# Fitting a minibinder to a periplasmic protein

A phenylalanine juts from the leucine-rich helix at the start of our target, a periplasmic protein. Around it sit the helices of an 88-residue minibinder, which also reaches a more polar patch and a tryptophan near the target's C-terminus. Every structure here is a computed model, and every binding outcome is predicted from such models rather than measured.

Target sequence: MRVVLALLGLFCSYLYAYSYNDLLKDYEAKNFEKVCNDGAVFLIRNDKNEQILTAIGDACAKVDSINPLGNVAKNLISTKEYRESGSYFATLVLQKKLIYQFMHDNINLKELKLPRTDHVLSRVFEQLSKGNYEIVEKRIEISTPEMNYLLWLSDDDPKKVYVDENKDGKLVKRHWYL

Starting binder: MTMREFSKKYMSPEYQRLYEEFMNILVEMFKQGVESKAGLREAYEVLLKMKKLVKEQKEKDPENAEKYDAALEIENQAEKILEEALAQ

The two are predicted to dock like this:
Amino acid sequence: MRVVLALLGLFCSYLYAYSYNDLLKDYEAKNFEKVCNDGAVFLIRNDKNEQILTAIGDACAKVDSINPLGNVAKNLISTKEYRESGSYFATLVLQKKLIYQFMHDNINLKELKLPRTDHVLSRVFEQLSKGNYEIVEKRIEISTPEMNYLLWLSDDDPKKVYVDENKDGKLVKRHWYL
Amino acid sequence: MTMREFSKKYMSPEYQRLYEEFMNILVEMFKQGVESKAGLREAYEVLLKMKKLVKEQKEKDPENAEKYDAALEIENQAEKILEEALAQ
């Protein structure tokens, strides 16, 4: 990340156009992809405004962009409510990383208990930690009454973990994580 | 003057698209937390096209040579950073 940050620093003026008001307006309008993408300017600059950071984190989680949440979580410290949000975001980052290691490095997730969230990563993590899955031709199949999940590693470099949500034999949503 | 202002005031729509493409590649790598050689190489190739256009524009508009030279200084620093990273 040192190279990317150095390059962004050289071109820092690109980063000044998006304001707190712009971000909050987009957030209230539910333009979460824009908040997550353009709000990255505040993460790059290590902005400490916890209301803004929480809005960015929530937007990124909603559009399944998990890796920025580490930068959000580290600066959510001043109140009980901000610390709770920080733990929520950090939980998603950790669950994504552990699922990646499970798929890529064959680590054992049994006996790991983490907080539950409303995110697909938490639902998948819970099943993996319970051992409620089957391995079929290098894919992980998870069956629950509410949803079926299919996990695999892509051929990309670096590899991506894909997560398919299937209900009644139909693809509901495809996620990928690095 | 900022690189974005330079791009808008002095450069073509083609340069402006390349500038936005370059920045988007970097922001995406930042968002993912993944600094891949493939992503850095893609940014590098875009940067080389940007530099070529600034050099061409300097020849067409020598009255503003100092503006183009200032932008090239920034782009040359970025090029050196990328070349060192891609050589590893």

Each step makes one or more substitutions in the working design, the best binder so far, and is compared with it.

## Step 1: p.Gln32Asn

Binder Gln32, at the end of helix 2, rests against target Trp176 and hydrogen-bonds through its backbone to target Asn67. With asparagine, one carbon shorter, predicted affinity is about the same. The modelled pose is too uncertain to interpret, and the starting binder stays.

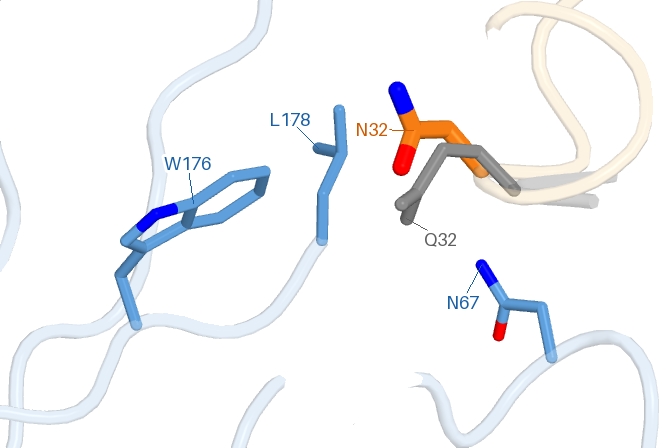
Binder p.Gln32Asn, with the old side chain in gray, the new one in orange, and target Asn67, Trp176 and Leu178 in blue. Here and below, any dashes link polar atoms that lie close in one sampled model; the text goes by what most predictions agree on, which may be fewer bonds.

## Step 2: p.Phe22Tyr/p.Gln32Asn

The same shortening beside target Trp176 comes with a hydroxyl added to binder Phe22, a helix 2 residue touching the target's phenylalanine, Phe11. The predicted effect is neutral. No reliable pose emerges, and neither substitution is kept.

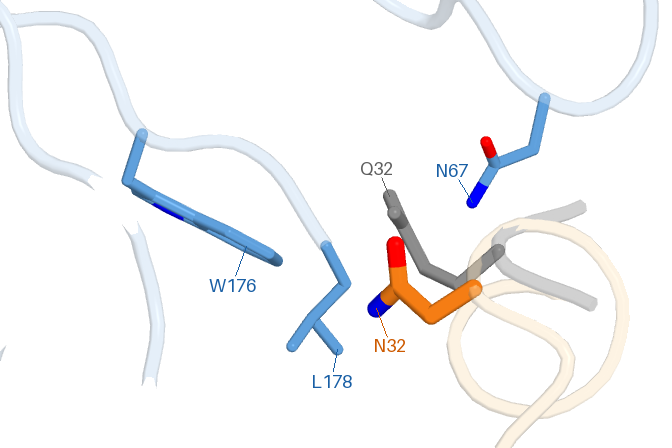
Binder p.Gln32Asn beside target Asn67, Trp176 and Leu178.

## Step 3: p.Phe30Met/p.Gln32Asn

Binder Phe30, in helix 2, nestles among target Leu5, Leu8, Ala40, Leu43 and Ile44. It becomes a flexible methionine, again alongside Asn32. Computed binding holds level, so the pair is set aside.

The pose shifts, however. Met30 reaches only target Leu5 and Leu8, Asn32 has no consistent partner, and binder Lys31 lets go of target Asn37 and Pro68. The contacts do not explain why these losses cost nothing.

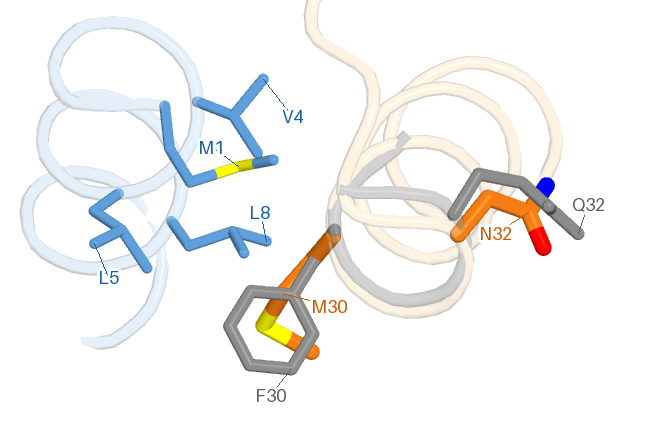
Binder p.Phe30Met/p.Gln32Asn near target Met1, Val4, Leu5 and Leu8, with the old binder laid onto the new pose.

## Step 4: p.Leu26Val

Binder Leu26, in helix 2, lies against target Leu7 and Leu8. Trimming it to valine leaves predicted binding essentially unchanged. Valine touches both leucines, which may be why it is tolerated, and binder Phe30 picks up target Met1. The working design keeps leucine.

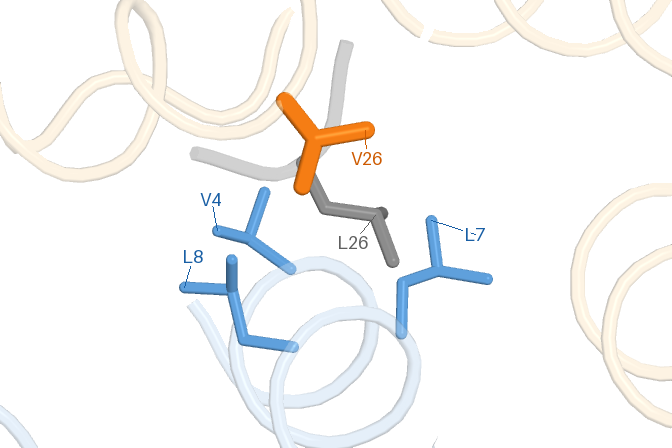
Binder p.Leu26Val with target Val4, Leu7 and Leu8.

## Step 5: p.Phe30Ser

Small, polar serine replaces the binder ring that spans target Leu5, Leu8 and the hydrophobic patch around Leu43. Predicted affinity is neither clearly higher nor lower. Without a dependable pose, that tolerance goes unexplained, and Phe30 stays.

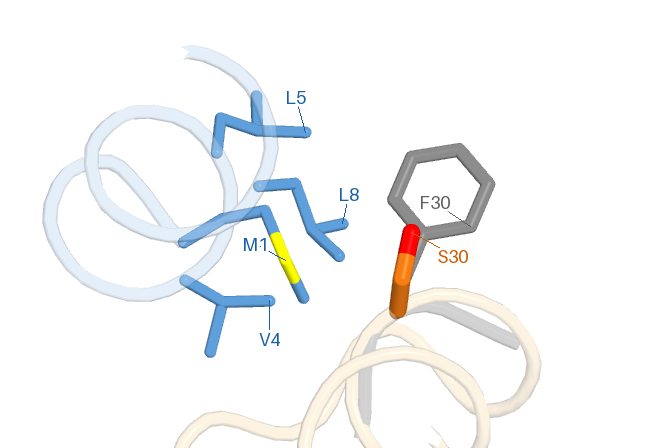
Binder p.Phe30Ser near target Met1, Val4, Leu5 and Leu8, with the old binder superimposed on the new pose.

## Step 6: p.Gln77Met/p.Leu82Phe

In binder helix 4, Gln77 touches target Leu10 and Leu82 touches target Leu7. The first becomes nonpolar and the second aromatic. Together they make no real difference to computed binding. The binder's placement is uncertain, and both are dropped.

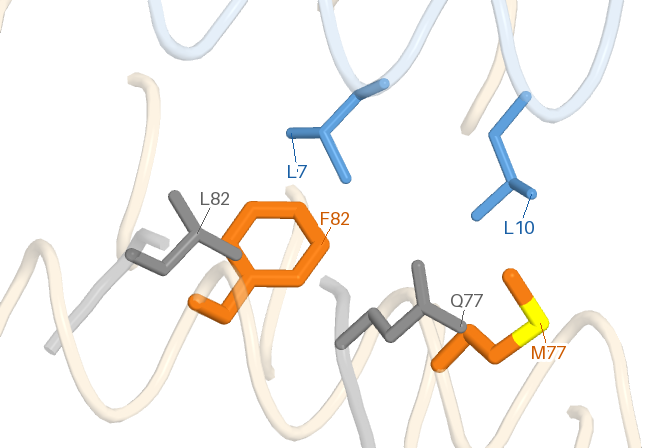
Binder p.Gln77Met/p.Leu82Phe with target Leu7 and Leu10.

## Step 7: p.Met23Tyr

Binder Met23, in the middle of helix 2, leans on target Phe11. With tyrosine in its place, predicted binding is far stronger.

The new ring lies against target Leu8 and Cys12, while binder Tyr19, a turn away, gains a hydrogen bond to the backbone of target Phe11. A broad, rigid side chain may seat the helices together better than flexible methionine does. Tyr23 enters the working design.

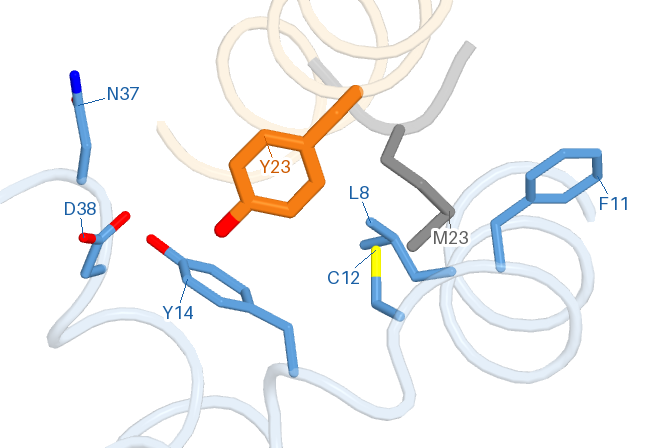
Binder p.Met23Tyr among target Leu8, Phe11, Cys12, Tyr14, Asn37 and Asp38.

## Step 8: p.Glu35Phe

Binder Glu35, in the loop after helix 2, hydrogen-bonds to the backbone of target Met1, Arg2, Val3 and Val4. Changing it to phenylalanine is expected to hurt badly.

There is no trustworthy pose, but chemistry suggests a reason. The first turn of a helix exposes backbone NH groups and carries a partial positive charge. A carboxylate can cap that end, and a phenyl ring cannot. Glu35 stays.

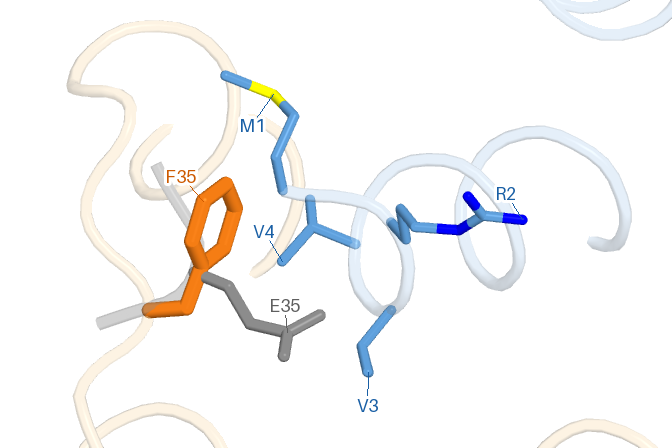
Binder p.Glu35Phe at target Met1, Arg2, Val3 and Val4.

## Step 9: p.Phe22Tyr

Binder Phe22, against target Phe11, now receives its hydroxyl alone. Computed binding goes down sharply, and the substitution is rejected.

The model cannot place this variant reliably. Tyr22 was part of a neutral pair in step 2, so perhaps a hydroxyl in this oily spot becomes costly only once neighboring Tyr23 has settled the interface.

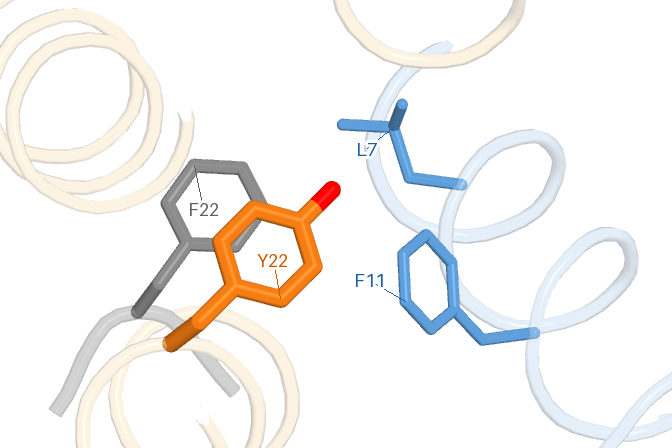
Binder p.Phe22Tyr beside target Leu7 and Phe11.

## Step 10: p.Phe22Tyr/p.Leu53Met

The same substitution beside target Phe11 is paired with methionine at binder Leu53, a helix 3 residue with no lasting target contact. Predicted affinity is much lower, and the pose is again unresolved. Step 9 suggests that Tyr22 is enough to account for the loss, with no sign of rescue by Met53. Neither is kept.

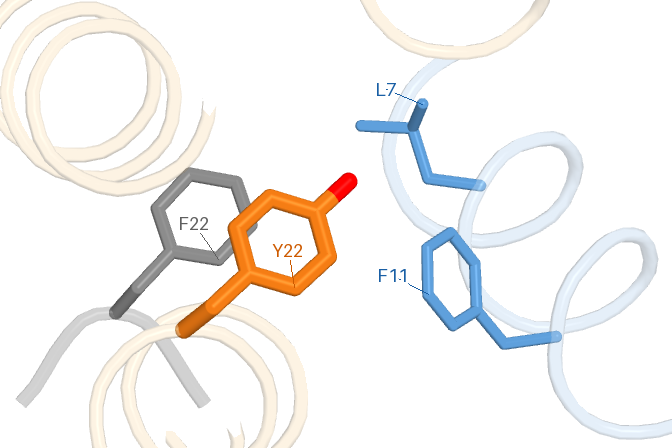
Binder p.Phe22Tyr with target Leu7 and Phe11.

## Step 11: p.Glu35Tyr

Binder Glu35, which caps the target's first helix, becomes tyrosine. The predicted effect is negative.

The ring touches target Met1 and Val4 but makes none of glutamate's hydrogen bonds, so a hydroxyl seems a poor stand-in for a carboxylate. Binder Tyr19 also loses its bond to target Phe11, and binder Leu40 leaves target Val3. The working design is unchanged.

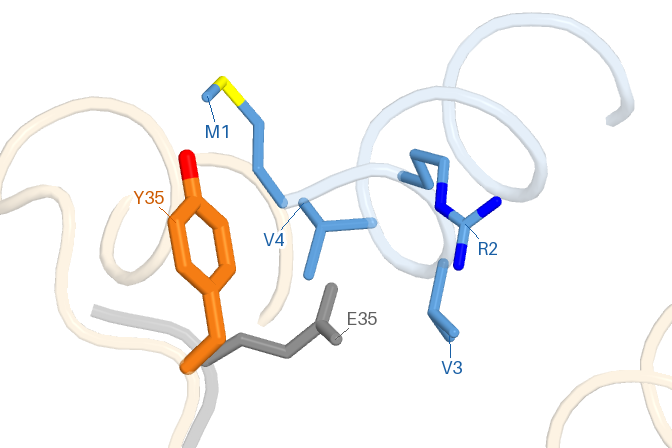
Binder p.Glu35Tyr at target Met1, Arg2, Val3 and Val4.

## Step 12: p.Gly33Glu

Binder Gly33, in the loop just past helix 2, only grazes target Met1. When it becomes glutamate, computed binding goes up.

Glu33 itself merely brushes target Met1 and Asn67. The gains appear elsewhere: binder Tyr19 meets target Tyr14, binder Tyr23 hydrogen-bonds to target Asp38, and binder Val27 reaches target Asn37. Replacing a flexible glycine may steady the loop and help position helix 2. Glu33 is carried forward with Tyr23.

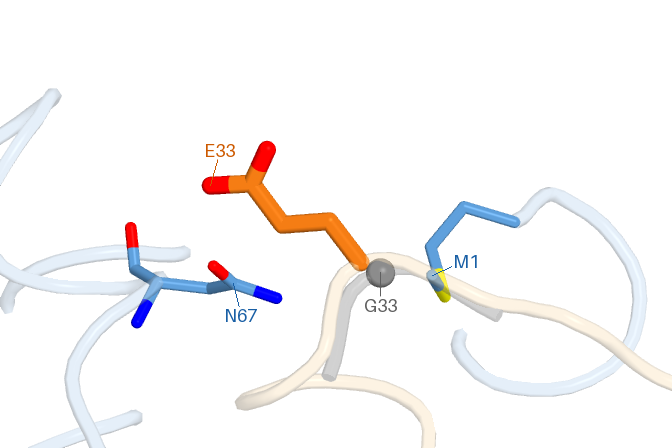
Binder p.Gly33Glu near target Met1 and Asn67.

## Step 13: p.Glu28Arg

In the working design, Glu28 of helix 2 rests on target Trp176. Arginine lengthens the side chain and reverses its charge. Predicted binding is far weaker, so Glu28 stays. Either bulk or charge could be responsible, and the pose is too doubtful to tell.

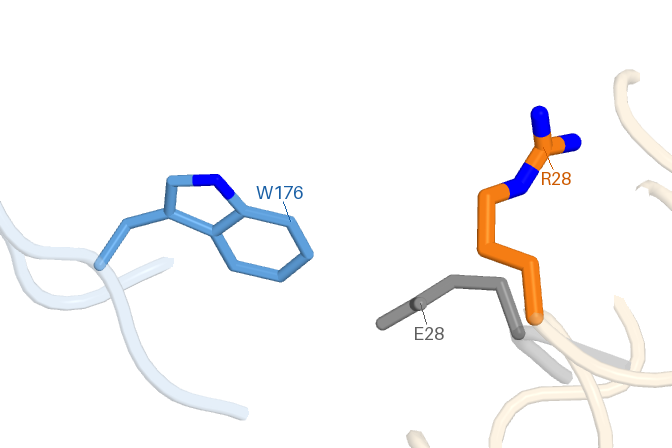
Binder p.Glu28Arg beside target Trp176.

## Step 14: p.Gln32Asn/p.Ala71Ile

Binder Gln32 now hydrogen-bonds to target Asn67 through both backbone and side chain, and touches target Trp176 and Leu178. It becomes asparagine, while Ala71 in binder helix 4, which has no regular target partner, becomes isoleucine. Predicted affinity is higher, and both join the working design.

Asn32 keeps Trp176 and Leu178 but gives up the hydrogen bonds, and Ile71 just skims target Leu15. The binder's N-terminal contacts also rearrange. Its Met3 moves from target Phe11 to Tyr14 and Leu15, its Arg4 trades target Tyr14 for Leu15, and its Thr2 leaves Tyr14.

Better packing around Leu15 is a plausible reason. Asn32 alone was neutral in step 1, but in a different background, so neither substitution can take sole credit.

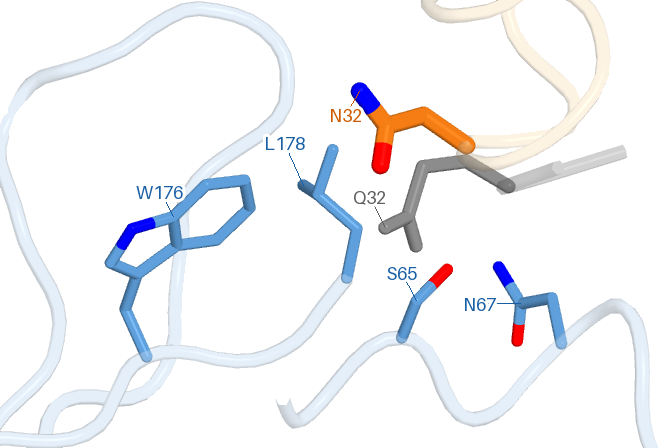
Binder p.Gln32Asn with target Ser65, Asn67, Trp176 and Leu178.

## Step 15: p.Tyr23Leu

Binder Tyr23 now contacts target Leu8, Asp38 and Val41 and hydrogen-bonds to the backbone of target Asn37. Leucine removes both ring and hydroxyl. The predicted effect is strongly negative.

Leu23 touches target Tyr16 instead, and binder Arg4 and Tyr19 lose their hold on target Leu15, although the backbone of binder Asn32 gains a bond to target Asn67. Like methionine, leucine probably lacks the shape and polar tip needed to bridge two target helices. Tyr23 stays.

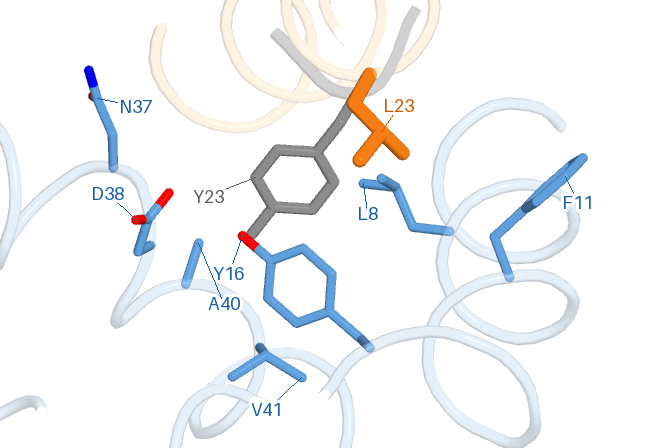
Binder p.Tyr23Leu among target Leu8, Phe11, Tyr16, Asn37, Asp38 and Val41.

## Step 16: p.Glu35Phe/p.Ala78Gly

Phenylalanine again replaces the binder's capping Glu35, while Ala78 in helix 4 loses the methyl group that touches target Phe11. Computed binding goes down.

Phe35 makes only glancing contact with target Met1, as does Gly78 with target Leu7, Leu10 and Phe11. Binder Leu47 and Glu75 now reach Phe11. The missing cap is a likely cause, though glycine's share cannot be separated out. Both substitutions are discarded.

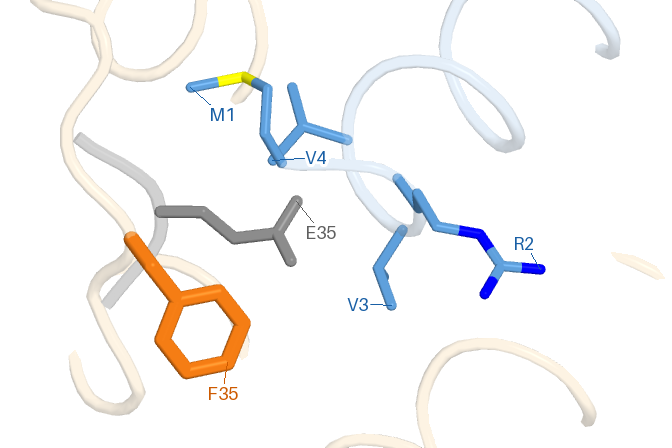
Binder p.Glu35Phe beside target Met1, Arg2, Val3 and Val4.

## Step 17: p.Glu35Met

Binder Glu35, bonded to the backbone of target Met1 through Val4, becomes methionine, similar in length but uncharged. Predicted affinity is much lower.

Met35 touches target Val3 and Val4 without hydrogen-bonding. Binder Leu40 loses target Val3, while binder Met50 gains target Phe11. Reach alone apparently cannot replace the carboxylate, and Glu35 stays.

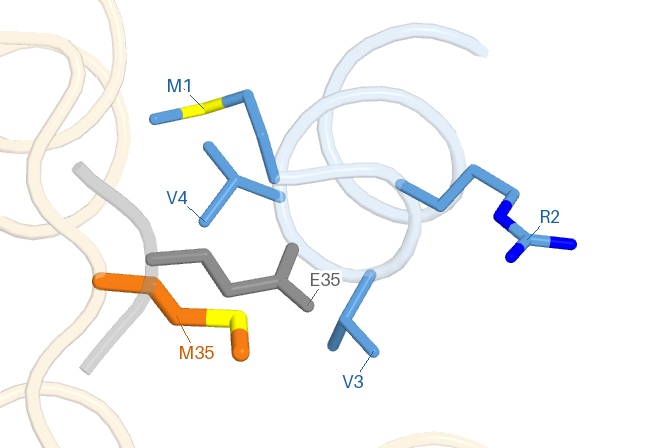
Binder p.Glu35Met at target Met1, Arg2, Val3 and Val4.

## The final design

The best design comes from step 14 and carries p.Met23Tyr/p.Gln32Asn/p.Gly33Glu/p.Ala71Ile. Its predicted binding is far stronger than the starting binder's, and its interface is modelled with confidence.

Final binder: MTMREFSKKYMSPEYQRLYEEFYNILVEMFKNEVESKAGLREAYEVLLKMKKLVKEQKEKDPENAEKYDAILEIENQAEKILEEALAQ

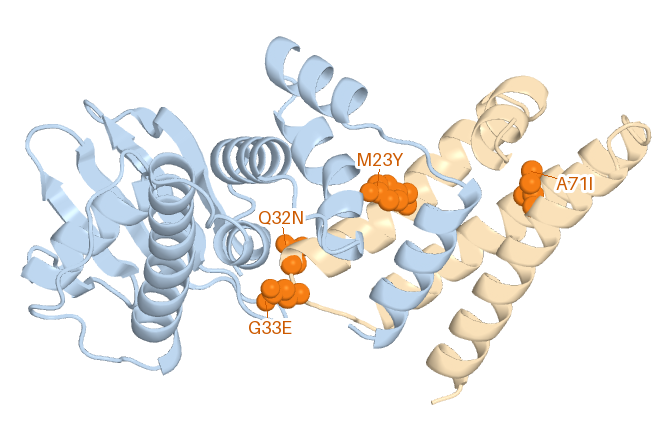
The whole final complex, with the target in pale blue, the binder in pale orange, and side chains that differ from the start as orange spheres.

## What this target wants

The predictions favor a hydrophobic cradle for the target's first helix, secured by well-placed polar groups. Binder Phe22, Leu26, Ile74, Ala78, Ile81 and Leu82 cover target Leu7, Leu8, Leu10 and Phe11. At binder position 35 the models prefer glutamate, which caps that helix. At position 23 they prefer tyrosine, whose ring and hydroxyl link target Leu8 to the region around Asn37 and Asp38.

They also favor glutamate over glycine at binder position 33, and Asn32 together with Ile71. Positions 26 and 30 look tolerant, though they were varied only in the starting binder.

The substitutions to avoid are those expected to hurt: an aromatic or nonpolar residue at binder position 35, leucine at 23, arginine at 28 and, with Tyr23 in place, a hydroxyl on Phe22.